Mutating a nanobody against a bacterial MIT domain-containing protein

The target was a bacterial MIT domain-containing protein, possibly a single domain of it. Its binding site was mostly helical, with an adjoining loop near the N-terminus.

Target sequence: MYKLKLHKNLESAKWQKFSMKQRELMIANELNRAKNWIEKNDLQEVNNCYERALELLDLTVEITKSGNRLREYLRLREMMGKLYIEKKGRPKLNNQVFNCICTMS

Starting nanobody: QVQLVETGGGLVQPGGSLRLSCTASGFTFDDYSDYWVRQAPGKGLEWLSEISVKDGSTSYADSVKGRFTISRDNAKNTLYLQMNSLQPDDTAVYFCAKEVYDSDGGYPYIAYWGQGTQVTVSS

Folding the sequences together gives this model.
Amino acid sequence: MYKLKLHKNLESAKWQKFSMKQRELMIANELNRAKNWIEKNDLQEVNNCYERALELLDLTVEITKSGNRLREYLRLREMMGKLYIEKKGRPKLNNQVFNCICTMS
Amino acid sequence: QVQLVETGGGLVQPGGSLRLSCTASGFTFDDYSDYWVRQAPGKGLEWLSEISVKDGSTSYADSVKGRFTISRDNAKNTLYLQMNSLQPDDTAVYFCAKEVYDSDGGYPYIAYWGQGTQVTVSS
């Protein structure tokens, strides 16, 4: 179990108390913030959003049992990782990831 | 203990307006954002709007920009969503949510959620 760098007080036990939809929305919120920073051409803030989103998603993966939902989270992790590594402020891919999170239920 | 309670939902005709309220209680500090989200039947959650308590800046999803307005009345500890030009696609359960600082040392996160209020726009 690794310690979070940004959400230091948000451990697995706390994260499990939120519903699945609530956890997914918190991840989606960072992608919406990233969209706004892309529009402002502030790539550092865009990158900060992705770091926070990835941290929450990794915590979500950690508490998710094997099955179809875990496969969806791992695919989402791969897509979000591309956003983070590329550091280009990609509005289309950002919106695609956001929509994927929001329609998973 | 913090509670968020949404009110103001109901049935409205296309083109109509509604004002949703979210009253917070039990909260001790409030330097972080408030949110409105919705869930249409059979769909996931849709992020709609954010208001920063600190500077009052607002942000909207493209689907509602220009039609919905988020605001807050600090004296009443109440968050509002004014919804105009409502369409059948706006039919959903609407939730308020609140970001909080969870004691020393962590980035804030959305800790509190309301139970939701139903909005139905008849076609």
């Amino acid at each position: 179990m690794y310690k979070l760098k940004l959400h230091k007080n948000l451990e697995s036990a706390k994260w499990q108390k939120f519903s699945m939809k609530q956890r997914e929305l918190m991840i989606a919120n960072e992608l919406n913030r990233a969209k706004n920073w892309i529009e402002k051409n502030d790539l550092q803030e865009v990158n900060n959003c992705y770091e926070r989103a990835l941290e929450l998603l990794d915590l979500t993966v950690e508490i998710t049992k094997s099955g179809n939902r875990l496969r969806e989270y791992l695919r989402l992790r791969e897509m979000m990782g591309k956003l983070y590594i590329e550091k280009k402020g990609r509005p289309k891919l950002n919106n695609q990831v956001f929509n994927c999170i929001c329609t998973m239920s | 203990q913090v509670q968020l309670v949404e009110t103001g939902g109901g049935l409205v005709q296309p083109g109509g307006s509604l004002r949703l309220s979210c009253t917070a209680s039990g909260f001790t500090f409030d330097d972080y954002s408030d949110y409105w989200v919705r869930q249409a039947p059979g769909k996931g959650l849709e992020w709609l709007s954010e208001i920063s308590v600190k500077d009052g800046s607002t942000s909207y999803a493209d689907s509602v920009k220009g039609r919905f307005t988020i605001s807050r009345d600090n004296a009443k500890n109440t968050l509002y969503l004014q919804m105009n030009s409502l369409q059948p696609d706006d039919t959903a359960v609407y939730f308020c949510a609140k970001e909080v600082y969870d004691s020393d040392g962590g980035y804030p996160y959305i800790a509190y959620w309301g139970q939701g209020t139903q909005v139905t726009v008849s076609s």

Residues were numbered sequentially along each chain, not by an antibody scheme. Every structure and binding outcome described here was computed, and none was measured.

At the start, binder framework residues V37, L45 and W113 lay against target L25, while binder E50 and E99 formed salt bridges with target R33. The binder's CDR3 reached the target loop and target M26. Each round mutated the reference, meaning the best binder so far.

Round 1. The mutations S to I at position 103 and G to T at position 106, both in CDR3, ranked lower than the starting design. Binder S103 had no steady contact, and G106 grazed target L6, K8 and N9. The variant could not be placed reliably. A larger side chain may fit poorly at 106, but neither mutation was tested alone.

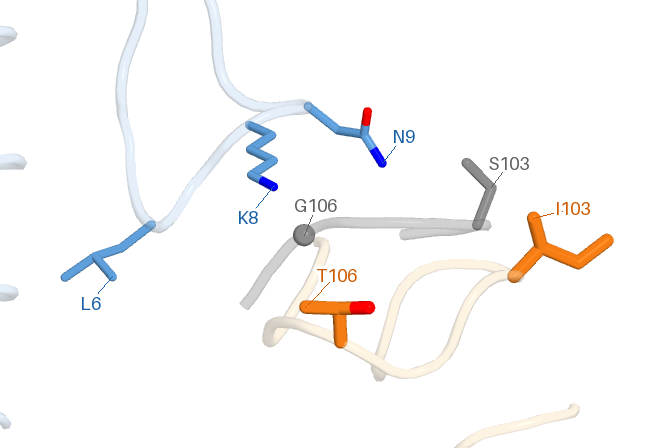
S to I at 103 and G to T at 106, overlaid on the earlier pose near target L6, K8 and N9, with old side chains gray, new ones orange and target residues blue. Here and below, any dashes link polar atoms that lie close in one sampled model; the text follows the consensus of the predictions, so the two can differ.

Round 2. With S to T at position 59 in CDR2 and G to F at position 106, predicted affinity decreased. Binder residue 59 still brushed target N32 and N36. However, binder Y107 lost its backbone hydrogen bond with target L6, and binder Y109 left target L10. As in round 1, replacing a small, flexible glycine may have disturbed CDR3.

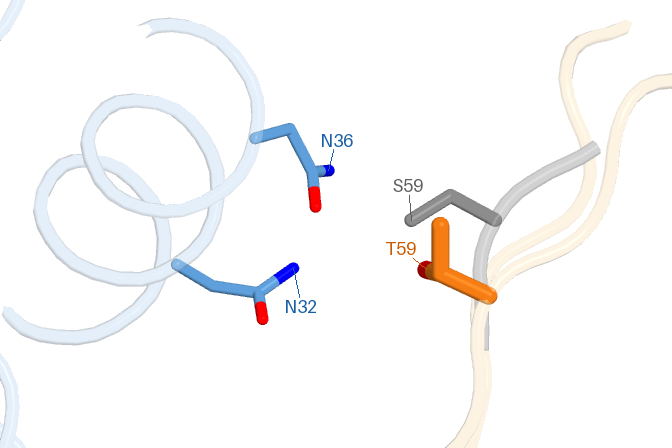
S to T at 59, with target N32 and N36.

Round 3. Combining S to P at position 33 in CDR1 with Y to F at position 109 in CDR3 was predicted to be harmful. Binder S33 had lightly touched target R33, and binder Y109 had rested on target L10, F18 and M26. No dependable pose emerged, so contacts could not show whether the rigid proline or the missing hydroxyl mattered.

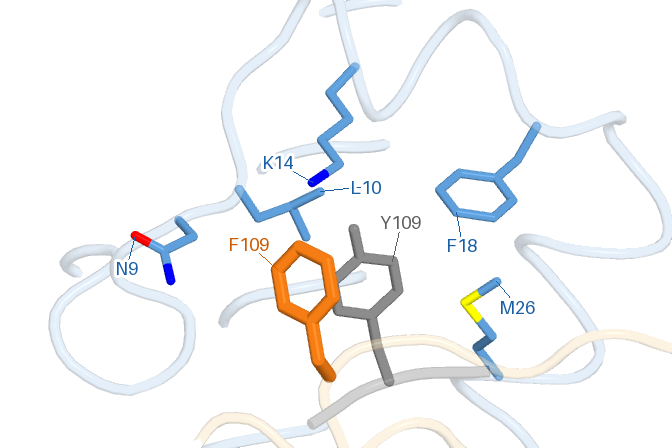
Y to F at 109, with target L10, F18 and M26.

Round 4. The pair S to G at position 103 and I to M at position 110, in CDR3, ranked about level with the reference. Binder G103 skimmed target N9, while binder M110 kept isoleucine's contact with target M26 and reached target N29. One hydrophobic side chain apparently stood in for another, and the starting design stayed the reference.

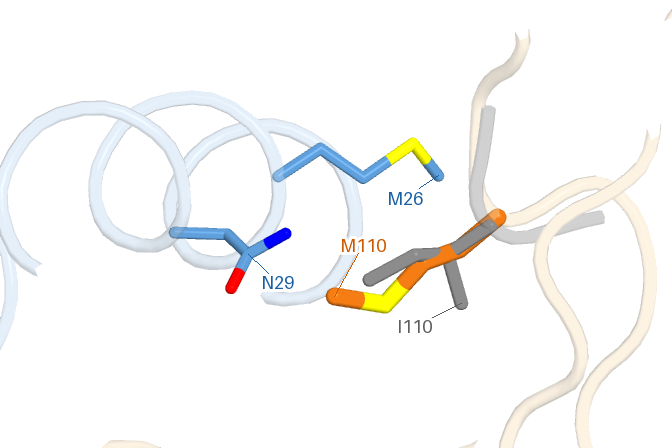
I to M at 110, with target M26 and N29.

Round 5. With Y to I at position 32 in CDR1 and S to Q at position 52 in CDR2, predicted affinity increased, and both mutations were carried forward in the new reference. Binder Y32 had made no steady contact, and isoleucine only brushed target R33. Neither serine nor glutamine at 52 engaged the target consistently. The contacts therefore did not explain the gain, and neither mutation could be credited alone.

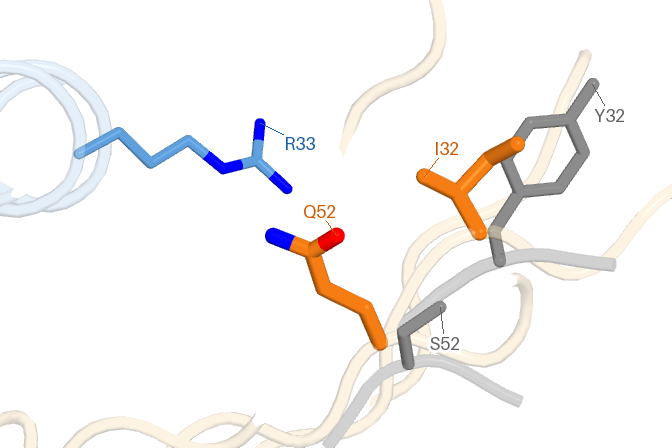
Y to I at 32 and S to Q at 52, with target R33.

Round 6. Mutating E to H at position 99 and G to Y at position 105, both in CDR3, was predicted to weaken binding. Binder E99 had bridged to target R33 while sitting near the like-charged target E30; histidine only grazed target N29 and E30. Binder Y105 lacked glycine's backbone hydrogen bond to target N9, and the salt bridge from binder D102 to target K14 disappeared. These losses seemingly outweighed gains such as binder D55 pairing with target K40.

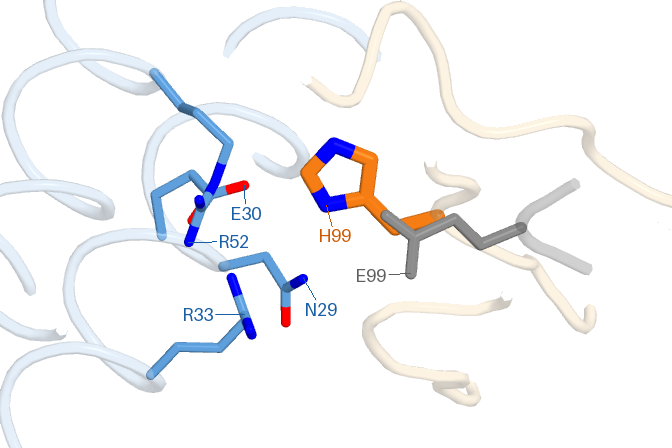
E to H at 99, with target N29, E30 and R33.

Round 7. A variant with G to Y at position 105 and I to P at position 110 was inferior by the score. Proline kept the contact with target M26, but the backbone bond to target N9 was lost again. The pose shifted, separating binder V37 from target L25 and binder L45 from target K21, which suggested a looser framework fit.

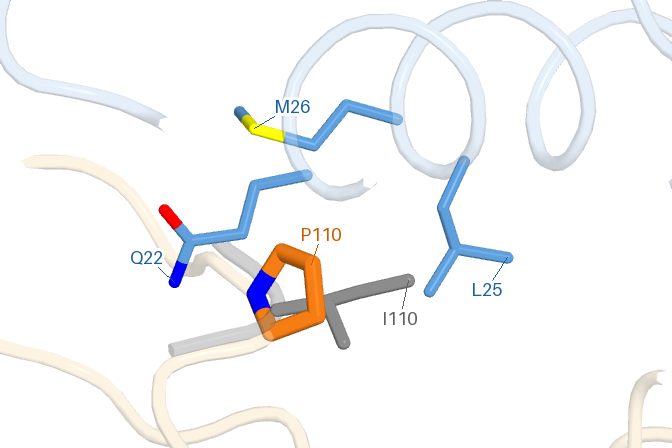
I to P at 110, with the old binder overlaid on the new pose beside target Q22, L25 and M26.

Round 8. Together, T to K at position 58 in CDR2 and G to Y at position 105 ranked lower. Position 58 had no steady contact in either form. In a shifted pose, binder Y105 lay against target L10, K14 and F18, but binder D102 lost its salt bridge and binder L45 and W113 left target Q22. The aromatic packing apparently did not repay what it displaced.

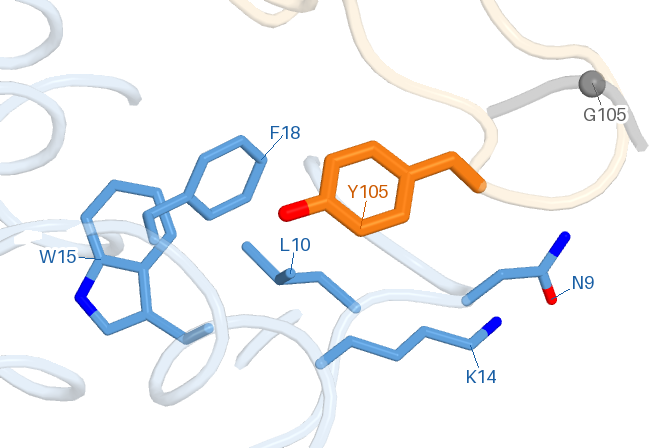
G to Y at 105, with the old binder overlaid on the new pose beside target L10, K14 and F18.

Round 9. With E to H at position 99 and I to P at position 110, predicted affinity increased greatly, and this variant became the reference. The pose shifted. Binder H99 hydrogen-bonded to target E30 and lay against target R33, giving up a salt bridge but removing a likely repulsion. Binder P110 settled among target L10, W15, M26 and L56, a hydrophobic patch suited to its compact ring. Binder W47 gained target F98, although binder Y35 lost its hydrogen bonds. Each mutation had ranked lower alongside binder Y105, so either that tyrosine had masked a benefit or the two needed each other.

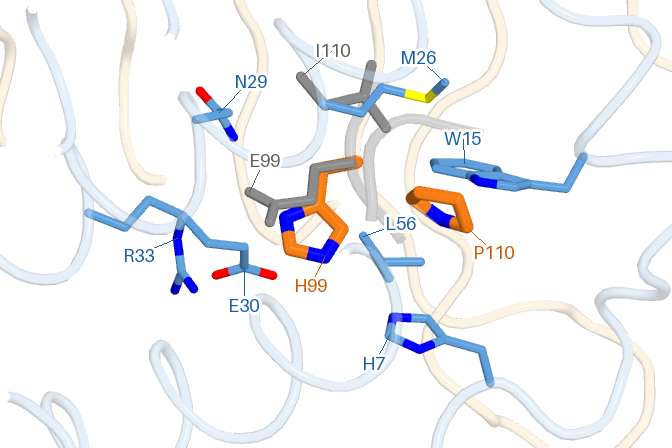
E to H at 99 and I to P at 110, with the old binder overlaid on the new pose beside target W15, M26, E30, R33 and L56.

Round 10. Changing E to K at position 50 in CDR2 and Y to I at position 109 was predicted to be very harmful. Binder E50 had hydrogen-bonded to target N32, and binder Y109 had leaned on target L10. The variant had no reliable pose. Placing lysine near the positive target R33 was one plausible cause, and losing the tyrosine another.

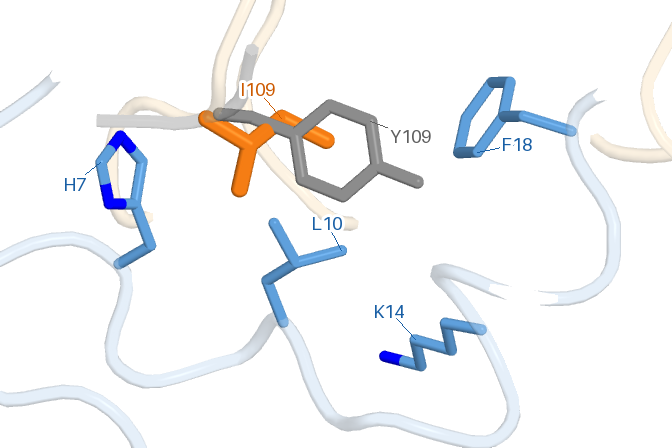
Y to I at 109, with target H7, L10, K14 and F18.

Round 11. The combination of H to L at position 99 and G to Y at position 105 was predicted to be harmless but no better, leaving the reference unchanged. Leucine still packed against target R33 without bonding to target E30, and position 105 had no steady contact before or after. This hinted that removing the acid at 99 mattered more than histidine's hydrogen bond.

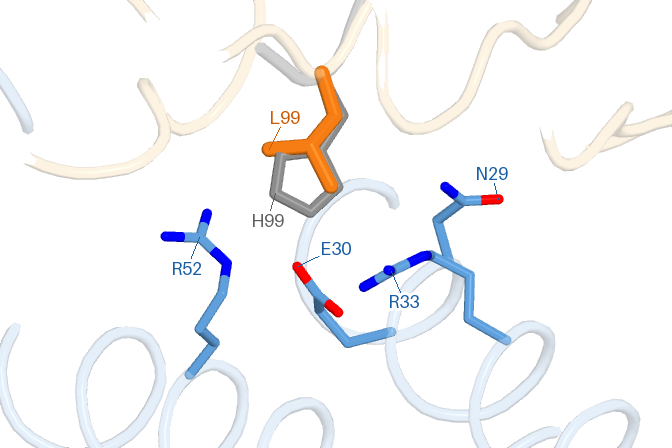
H to L at 99, with target E30 and R33.

Round 12. The variant carrying S to E at position 33 and K to H at position 54 ranked far lower. Binder E33 retained the hydrogen bond to target N29. Binder K54, in CDR2, had lain along target W37 and formed a salt bridge with target E45, whereas the shorter, mostly neutral histidine merely brushed target K40. That loss probably contributed, as may the broken bond between binder Q52 and target R33.

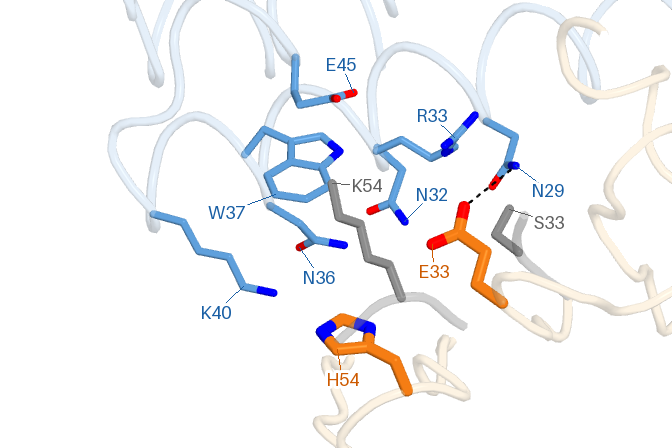
S to E at 33 and K to H at 54, with target N29, R33, W37, K40 and E45.

Round 13. In CDR3, Y to D at position 107 and A to M at position 111 were predicted to weaken binding sharply. Aspartate did not replace tyrosine's packing against target K8, despite its complementary charge. Binder M111 still met target M26, but binder P108 lost target H7 and binder P110 lost target W15, suggesting a wider disturbance of CDR3.

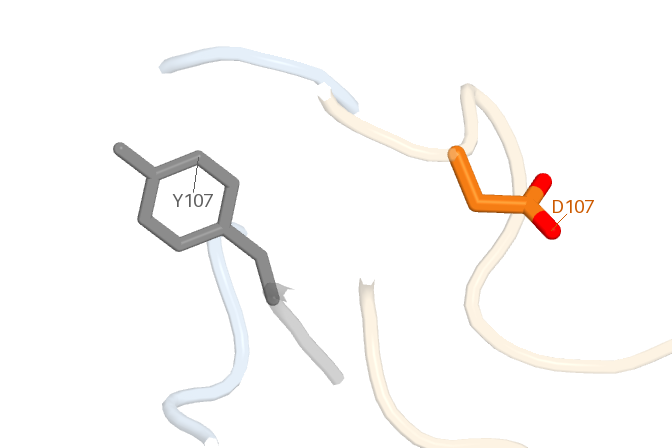
Y to D at 107, with the old binder overlaid on the new pose and no target residue near enough to draw.

Round 14. Pairing Y to V at position 35 in CDR1 with E to Y at position 50 was far inferior by the score. Valine scarcely reached target N29, where tyrosine had packed. Binder Y50 covered target N29, N32 and R33 but lacked glutamate's hydrogen bond, and binder V37 lost target L25. Relocating the aromatic bulk may have unseated the neighboring framework.

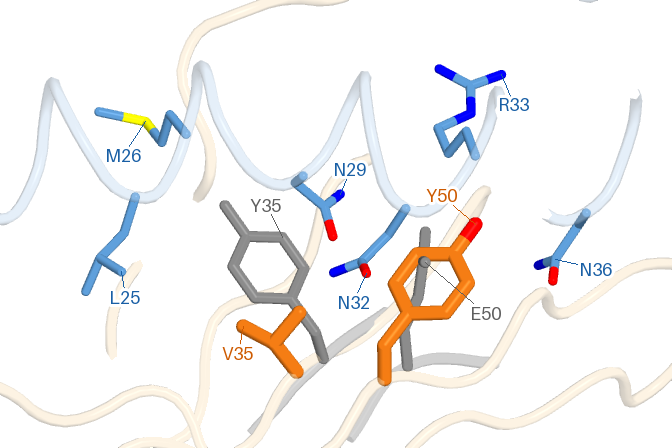
Y to V at 35 and E to Y at 50, with target L25, N29, N32 and R33.

Round 15. After I to L at position 32 and A to L at position 111, predicted affinity decreased steeply. Both leucines gained contacts, binder L32 with target R33 and R52 and binder L111 with target F18. Yet binder D104, Y107 and P108 lost contacts with target N9, K8 and L6, respectively. As in round 13, extra bulk at 111 may have displaced CDR3.

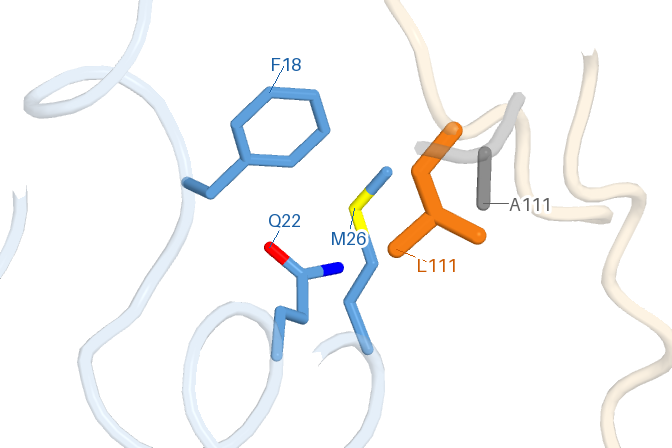
A to L at 111, with target F18, Q22 and M26.

Round 16. The mutations Q to H at position 52 in CDR2 and D to N at position 104 in CDR3 ranked lower. In the reference, binder Q52 hydrogen-bonded to target R33 and W37; histidine only rested against the arginine. Binder N104 kept the backbone bond to target N9, making the lost glutamine bonds the likelier cause.

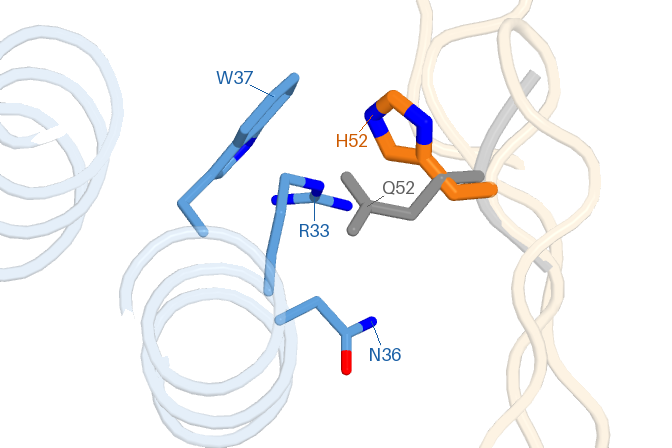
Q to H at 52, with target R33, N36 and W37.

Round 17. Introducing I to R at position 32 in CDR1 and D to Q at position 102 in CDR3 was predicted to be harmful. Arginine brought a positive charge close to target R33, and glutamine dropped aspartate's hydrogen bond to target N9. Binder H99 and D104 also lost hydrogen bonds. Repulsion and a looser CDR3 may both have contributed.

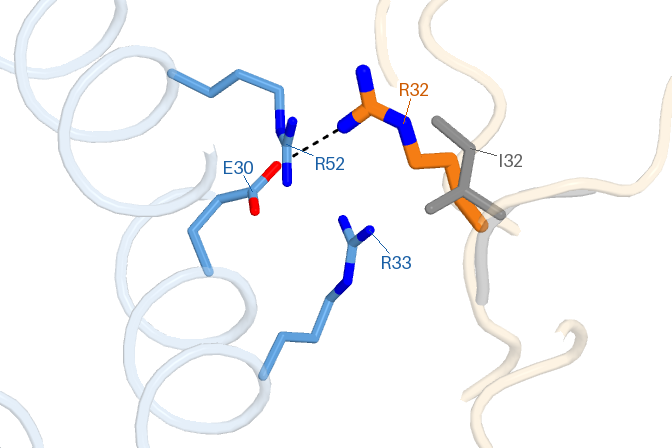
I to R at 32, with target E30, R33 and R52.

The best design came from round 9 and ranked far higher than the start, with a confidently predicted interface. It carried Y to I at position 32, S to Q at position 52, E to H at position 99 and I to P at position 110.

Final nanobody: QVQLVETGGGLVQPGGSLRLSCTASGFTFDDISDYWVRQAPGKGLEWLSEIQVKDGSTSYADSVKGRFTISRDNAKNTLYLQMNSLQPDDTAVYFCAKHVYDSDGGYPYPAYWGQGTQVTVSS

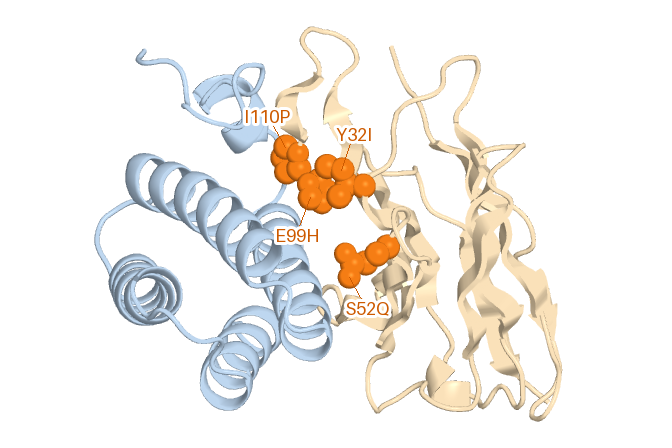
The final complex, with the target pale blue, the binder pale orange and side chains that differ from the start as orange spheres.

The predictions favored a binder that covered the target's hydrophobic surface: binder P110 among target L10, W15, M26 and L56, a small alanine at 111, and framework V37, L45, W47 and W113 against target L25, M26 and F98. Along the polar helical face, they favored an uncharged histidine or leucine at 99 alongside that proline, tyrosine at 35, hydrogen-bonding glutamate at 50 and glutamine at 52, and lysine at 54 opposite target E45. Binder D102, D104 and Y107 to Y109 held the target loop. The predictions disfavored positive charge at 32 or 50, bulk at 106 or 111, and replacing the tyrosines at 107 and 109. Because mutations came in pairs, these single-position preferences remained inferences.